The target is a CheW-like domain-containing protein from unclassified Lentisphaerota.

Target sequence: MSSNHKHNIDKHSKMELAIFNVGKIICALKSIEVQEIIKNQEITTVHHAPDYVRGVINLRGQIVTIISMRKKFKMNNQGKSASSEQQIVIVKMGEESVGLLVDTVDDILLADTDNVEPPPSNIRGVRGDYFNGIFKKDDALVAILNIHEILTVND

Starting binder, a 90-residue minibinder: SVTIKDLKSLFLANKEVFVMFDPKFEEKLDKLEKASNKEAKEILIEIFDLTIKNFEEKAKTSVNHRILFEAYKGSKENAKKLKEELKKLN

Modelled complex:
């Protein structure tokens, strides 16, 4: 009984990942951390904030700060690939939410947790500490975000 | 040098954001919009006080306030400086 129970718990550790793109980086969060995905919409600018603080929205009575992921990752050429088609990934943060402005959102991916590796120090020019792990899917590298580091104000 | 007109414009341009974070801003900003220059000084002092209080009190318990407080860290100190400059105006 106990050995069978222990074996079943460990045997098929899978996690669902919400997949989204920011420039050339395929990013992920656990789907349980994602509240919803909404179209880019009018965002109220917060004056005097760092440029990666895109602004705030009122989402059904809740204040949600919107982080520009391209700006957070210090990517250039922001208007070229995604401005009108960008989406907002609403992420659960306790009783609150924050939004990540991303280029596109892809399907849910089911990943084996055993295949997640530590992030390298740099992923395509972006600091590795923005990520909790990496994972290969076919010929692509998927980077699992460290949401707490993303939400930390940096110099 | 800062003027009452400049500060009034700054706060009124950000009204929607301020009200989102604390509804107490709405009444003060509505008063500010209608105020004479003499009246505006005291209302602006109240608005600065409420702004500083919001950053200091709420950033520890709210992720959205924390993001803004940490992002505005230089702006909070600038707000304290501007409040003191405002007090010196006639």
């Amino acid at each position: 009984m106990s050995s069978n129970h222990k074996h079943n718990i460990d045997k098929h550790s899978k996690m669902e990942l919400a997949i989204f793109n920011v420039g050339k980086i395929i990013c992920a969060l656990k789907s349980i951390e994602v509240q919803e995905i909404i179209k880019n919409q009018e965002i109220t600018t917060v004056h005097h904030a760092p440029d990666y603080v895109r602004g705030v929205i009122n989402l059904r009575g809740q204040i949600v700060t919107i982080i520009s992921m391209r700006k957070k990752f210090k990517m250039n050429n922001q208007g070229k690939s995604a401005s009108s088609e960008q989406q907002i990934v609403i992420v659960k943060m306790g009783e609150e939410s924050v939004g990540l402005l991303v280029d596109t959102v892809d399907d849910i991916l089911l990943a084996d947790t055993d295949n997640v590796e530590p992030p390298p120090s740099n992923i395509r020019g972006v600091r590795g500490d923005y990520f909790n792990g990496i994972f290969k899917k076919d010929d692509a590298l998927v980077a699992i975000l460290n949401i707490h580091e993303i939400l930390t104000v940096n110099d | 040098s800062v003027t009452i007109k400049d500060l009034k414009s700054l706060f009124l341009a950000n009204k929607e954001v301020f009200v989102m974070f604390d509804p107490k801003f709405e009444e003060k900003l509505d008063k500010l919009e209608k105020a004479s220059n003499k009246e505006a000084k005291e209302i602006l002092i109240e608005i600065f006080d409420l702004t500083i209080k919001n950053f200091e009190e709420k950033a520890k318990t709210s992720v959205n306030h924390r993001i803004l407080f940490e992002a505005y860290k230089g702006s909070k100190e600038n707000a304290k400086k501007l409040k003191e400059e405002l007090k010196k105006l006639n």

All structures and outcomes here are computed predictions, and none has been tested experimentally.

## Trial 1: V63P/Y72H

In binder helix 4, Val63 rests against target Met93, Glu96 and Val98, with a backbone hydrogen bond to Glu96. Binder Tyr72 lies along target Val46, His48 and Ala49 and hydrogen-bonds to the His47 backbone.

Predicted affinity increases over the start, making this the running best. Pro63 keeps the Met93 and Val98 contacts, His72 keeps only the hydrogen bond, and binder Asn64 gains a bond to target Glu96. Proline may steady the start of the helix, though either substitution could be responsible.

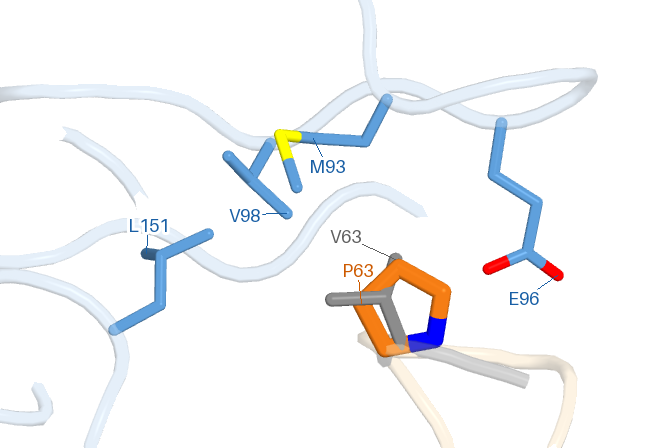
V63P near target Met93, Glu96 and Val98, with the old side chain in gray, the new one in orange and target residues in blue. The close-ups each come from a single predicted structure, whose polar contacts are dashed; only those that persist from model to model count as bonds in the text.

## Trial 2: L10A/E16D/L68A

Binder Leu10, in helix 1, leans on target His48. Binder Glu16 and Leu68 only graze target Thr44 and Val46, respectively.

Predicted affinity is much lower, and the running best stands. Ala10 touches target His47 instead, binder Ala13 loses that residue, and Asp16 and Ala68 make no lasting contact. New bonds from binder His72 to the target's His48 and Ala49 backbone do not compensate. Trimming both leucines probably removes useful nonpolar surface.

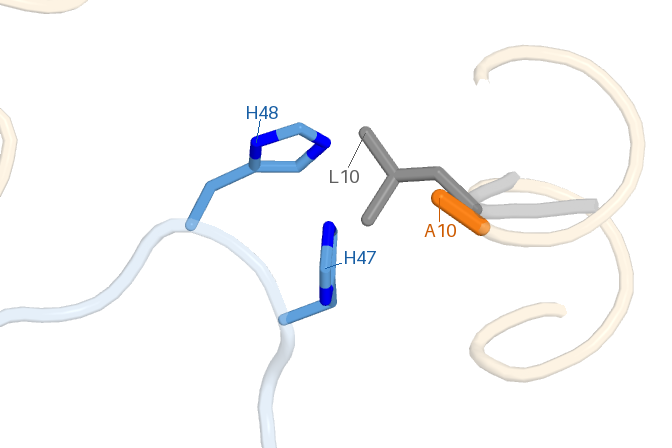
L10A beside target His47 and His48, with the old binder laid onto the new pose.

## Trial 3: F21Y/S62R/N64Q

Binder Phe21 covers target Val56 and Ile63, and loop residue Ser62 hydrogen-bonds to target Glu96. Binder Asn64 bonds to target Thr65 and Glu96 and to the backbone of Ile63, Thr65 and Ser97.

Predicted affinity decreases sharply, so nothing is kept. The binder can no longer be placed reliably. A longer glutamine may overshoot asparagine's partners, arginine may crowd the loop, or tyrosine's hydroxyl may suit the nonpolar patch poorly.

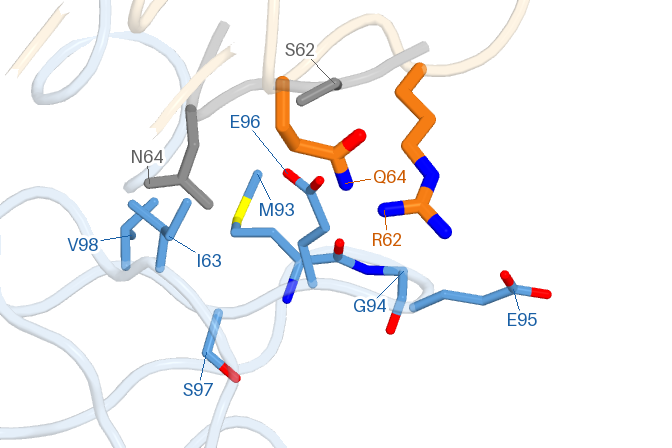
N64Q and S62R near target Ile63, Glu96 and Ser97, with the variant laid onto the earlier design's pose.

## Trial 4: F21Y/I67W

Binder Phe21 sits on target Val56 and Ile63, while binder Ile67 fits among target Thr65, Leu151 and Val153.

The pair has far lower predicted affinity and is dropped. No reliable binding mode emerges. Tryptophan may be too bulky here, although F21Y, shared with trial 3, is also suspect.

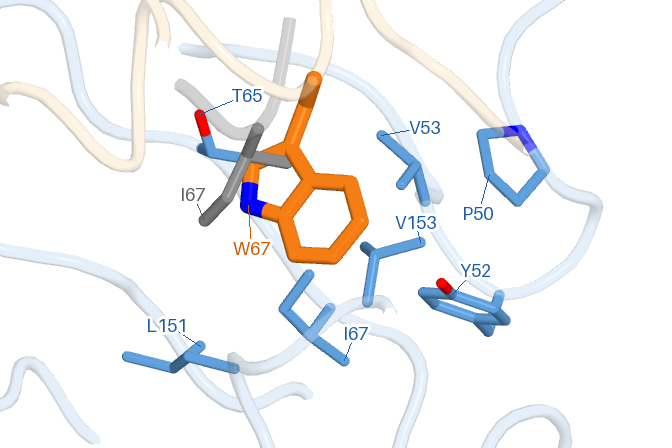
I67W among target Thr65, Leu151 and Val153.

## Trial 5: V19I/E42D/T51V

Binder Val19, in helix 1, and Glu42 and Thr51, in helix 3, have no steady contact with the target.

Predicted affinity decreases, leaving the running best in place. The new residues also stay clear of the target, and binder His72 adds a contact with target His48. These contacts do not explain the decrease.

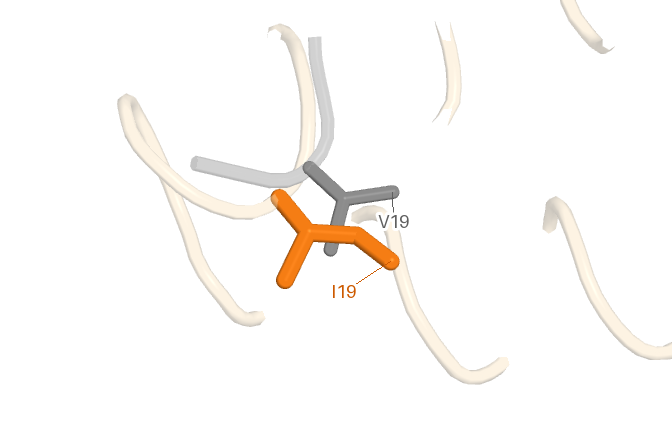
V19I, with no target residue close enough to be drawn.

## Trial 6: V17H/H72L

Binder Val17 nestles against target Val46 and Val56. Binder His72 hydrogen-bonds to the backbone of target His47.

This variant is set aside with much lower predicted affinity and no dependable placement. A larger, polar histidine plausibly fits poorly between the valines, but the hydrogen bond at 72 is removed at the same time.

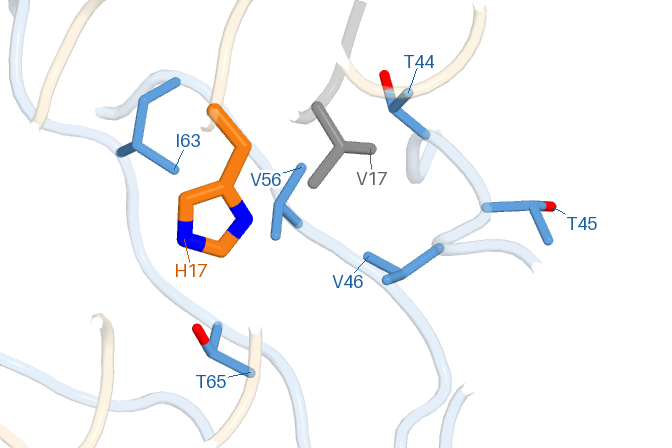
V17H facing target Val46 and Val56.

## Trial 7: N64L/R66N

Binder Asn64 holds its hydrogen-bond network with target Ile63, Thr65, Glu96 and Ser97. Binder Arg66 bonds to the backbone of target Leu151.

Predicted affinity is lower, and neither substitution is kept. Leu64 merely brushes Thr65, Asn66 has no steady partner, and the hydrogen bonds from binder Ser62 and His72 also disappear. Leucine's side chain cannot hydrogen-bond, and asparagine is probably too short to replace arginine.

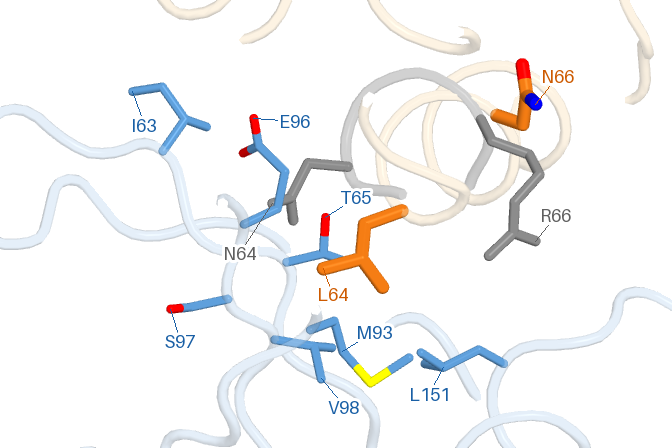
N64L and R66N near target Thr65, Glu96, Ser97 and Leu151.

## Trial 8: E16K/H72L

Binder Glu16 lightly touches target Thr44, and binder His72 bonds to the target's His47 backbone.

Predicted affinity increases, and both substitutions enter the running best. Lys16 lies against Thr44, while Leu72 trades the hydrogen bond for packing with target Val46 and His48. Nonpolar contact seems to suit this target loop. Since H72L is tolerated here, V17H is the likelier problem in trial 6.

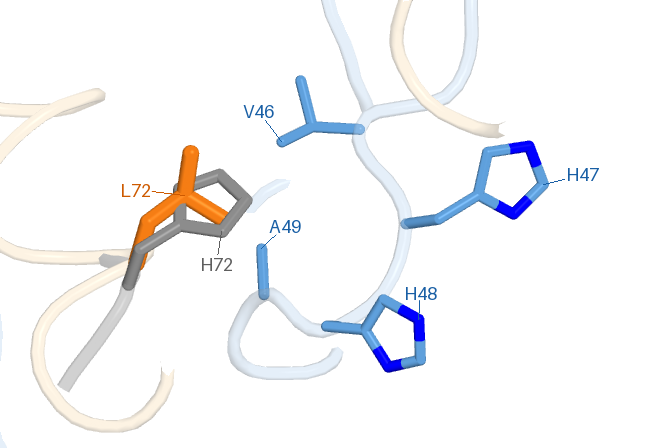
H72L beside target Val46, His47 and His48.

## Trial 9: S9E/T51V/K81E

Binder Ser9, Thr51 and Lys81, in helices 1, 3 and 5, make no lasting target contact.

With higher predicted affinity, this becomes the running best. Glu9 reaches target His48 with a hydrogen bond, while Val51 and Glu81 remain off the interface. Binder Pro63 gains contact with target Met93, and binder Phe21 loses target Val56. The new bond could help, but so could effects within the binder.

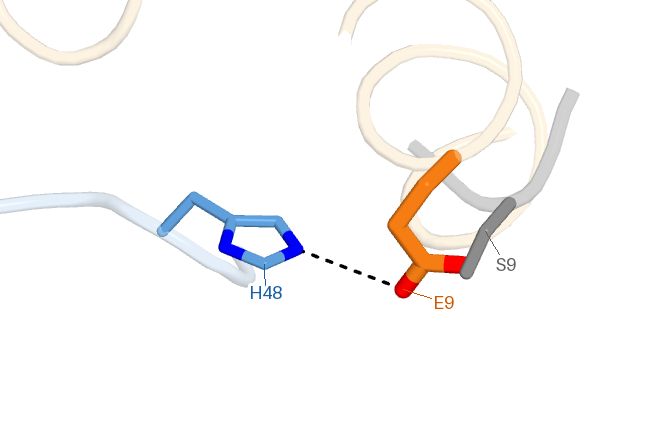
S9E next to target His48.

## Trial 10: L10S/V17M

Binder Leu10 rests on target His48, and binder Val17 touches target Val46 and Val56.

Predicted affinity decreases, so the running best is unchanged. Ser10 hardly reaches His48, and Met17 retains only Val46. Binder Met20 and Leu68 gain contacts around target Val56 to Asn58, but binder Ile67 loses target Thr65 and Val153. As in trial 2, a small residue at 10 may leave His48 poorly covered, and the longer methionine may shift the helices.

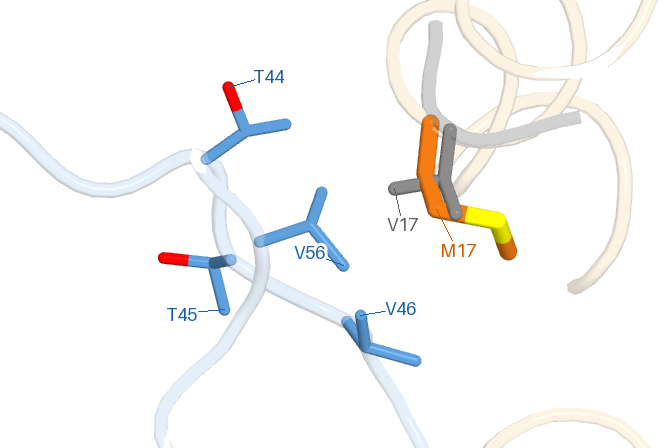
V17M near target Val46 and Val56.

## Trial 11: V17H/P63W/N64Q

Binder Val17 contacts target Val46 and Val56, and Pro63 meets target Met93, Glu96 and Val98. Binder Asn64 makes its hydrogen bonds around target Thr65 and Glu96.

Predicted affinity is far lower, and all three are discarded. The position of the binder becomes uncertain. V17H and N64Q each appeared in an earlier large decrease, so little can be inferred about tryptophan at 63.

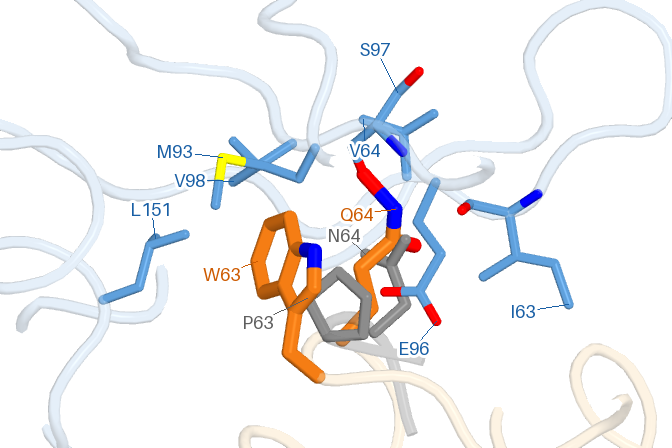
N64Q and P63W near target Met93, Glu96, Ser97 and Val98.

## Trial 12: K16P/I67L

Binder Lys16 lies against target Thr44, and binder Ile67 touches target Thr65, Leu151 and Val153.

The running best stays, since predicted affinity decreases. Pro16 only skims Thr44, Leu67 keeps just Thr65, and binder Arg66 loses its bond to target Leu151. Binder Phe21 and Leu72 pick up target Val56 and Ala49, respectively. Isoleucine's shape may fit better than leucine's, and proline may distort helix 1.

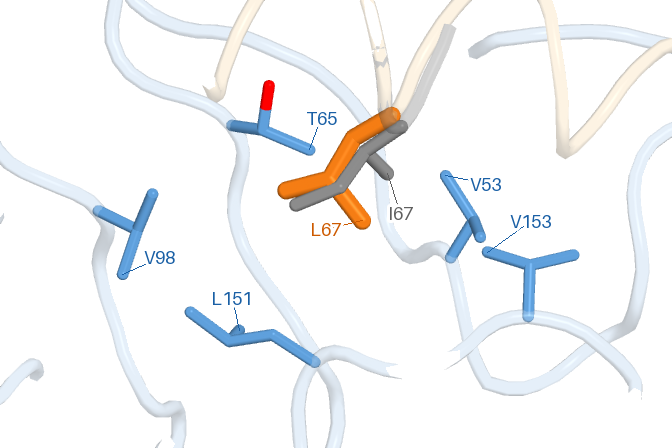
I67L among target Thr65, Leu151 and Val153.

## Trial 13: M20Q/N64E

Binder Met20 spans target Thr44, Val56 and Ile63. Binder Asn64 bonds to target Thr65, Glu96 and the nearby backbone.

A large decrease in predicted affinity rules this pair out, and no trustworthy complex is modelled. Glutamate lacks asparagine's side-chain hydrogen-bond donor and may repel Glu96. Glutamine at 20 would also put a polar group on a largely nonpolar patch.

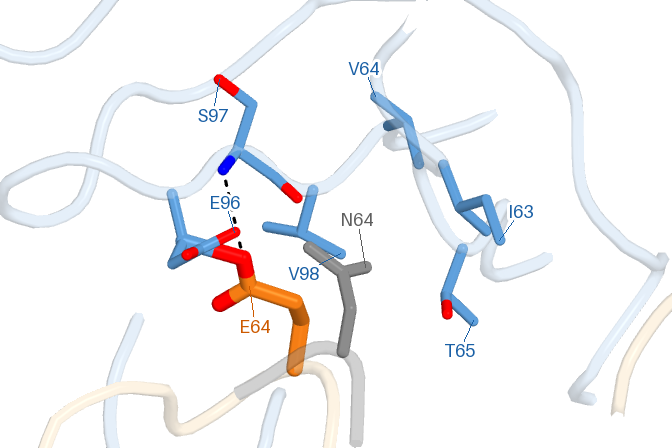
N64E near target Thr65, Glu96 and Ser97.

## Trial 14: L68I/K73F/E85A

Binder Leu68 touches target Val46. Binder Lys73, in helix 4, and Glu85, in helix 5, have no steady target partner.

Predicted affinity is higher, and all three join the running best. Ile68 contacts target Val56 and Thr65 instead, while Phe73 and Ala85 stay off the target. Binder Phe21 regains Val56, although binder Val17 loses it and Met20 loses target Thr44. Isoleucine may fill the centre of the interface better, but its effect is not isolated.

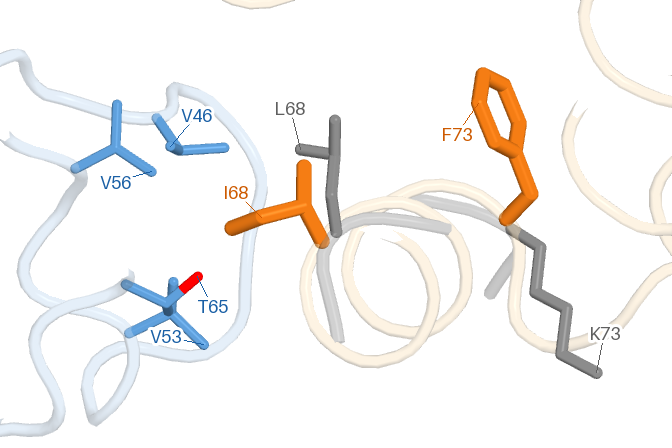
L68I and K73F, shown with target Val46, Val56 and Thr65.

## Trial 15: E9S/K16E

Binder Glu9 hydrogen-bonds to target His48, and binder Lys16 now only grazes target Thr44.

Predicted affinity is essentially unchanged, and the running best is retained. Ser9 brushes His48, and Glu16 rests against Thr44. Unless the two reversions offset each other, neither position matters much, which hints that the accompanying substitutions drove the gains in trials 8 and 9.

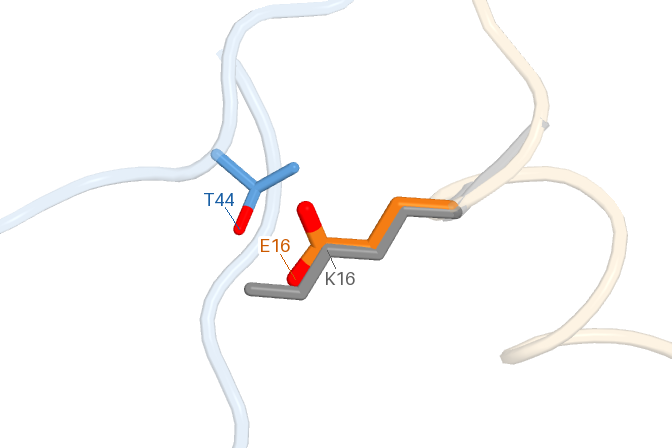
K16E beside target Thr44.

## The resulting design

The best design comes from trial 14 and carries S9E/E16K/T51V/V63P/L68I/Y72L/K73F/K81E/E85A. Its predicted affinity is much higher than that of the start, and its interface is modelled with confidence.

Final sequence: SVTIKDLKELFLANKKVFVMFDPKFEEKLDKLEKASNKEAKEILIEIFDLVIKNFEEKAKTSPNHRIIFEALFGSKENAKELKEALKKLN

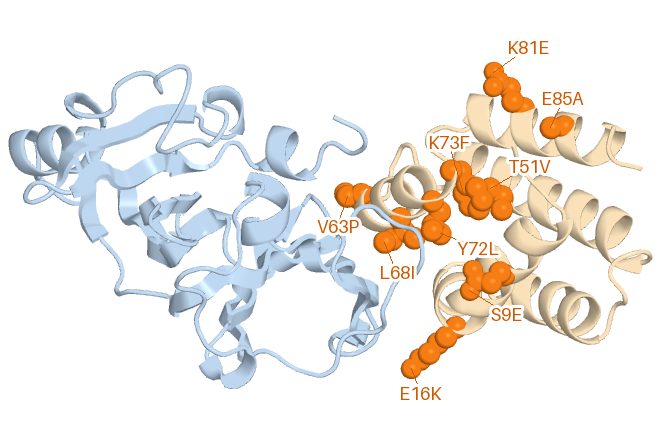
The final complex, with the target in pale blue, the binder in pale orange and side chains that differ from the start as orange spheres.

## What the target wants

The predictions favor nonpolar packing from binder helices 1 and 4 beside a close-fitting polar anchor. Because substitutions came in groups, each preference is an inference.

The anchor is binder Asn64, hydrogen-bonded to target Ile63, Thr65, Glu96 and Ser97. Every variant replacing it has lower predicted affinity. Around it, the favored binder has Ser62 bonding to target Glu96, a compact Pro63 against Met93, and a long Arg66 reaching the Leu151 backbone.

The target's Val46, Val56 and Ile63 patch suits hydrophobic side chains: binder Val17, Met20, Phe21, Ile68 and Leu72. Branched Ile67 fits target Thr65, Leu151 and Val153, and binder Leu10 covers target His48. Binder positions 9 and 16 appear more forgiving.

The predictions argue against added polarity at binder positions 17, 20 and 21, extra bulk at 17 or 67, small residues at 10 or 68, proline at 16, and any of the tested replacements for Asn64.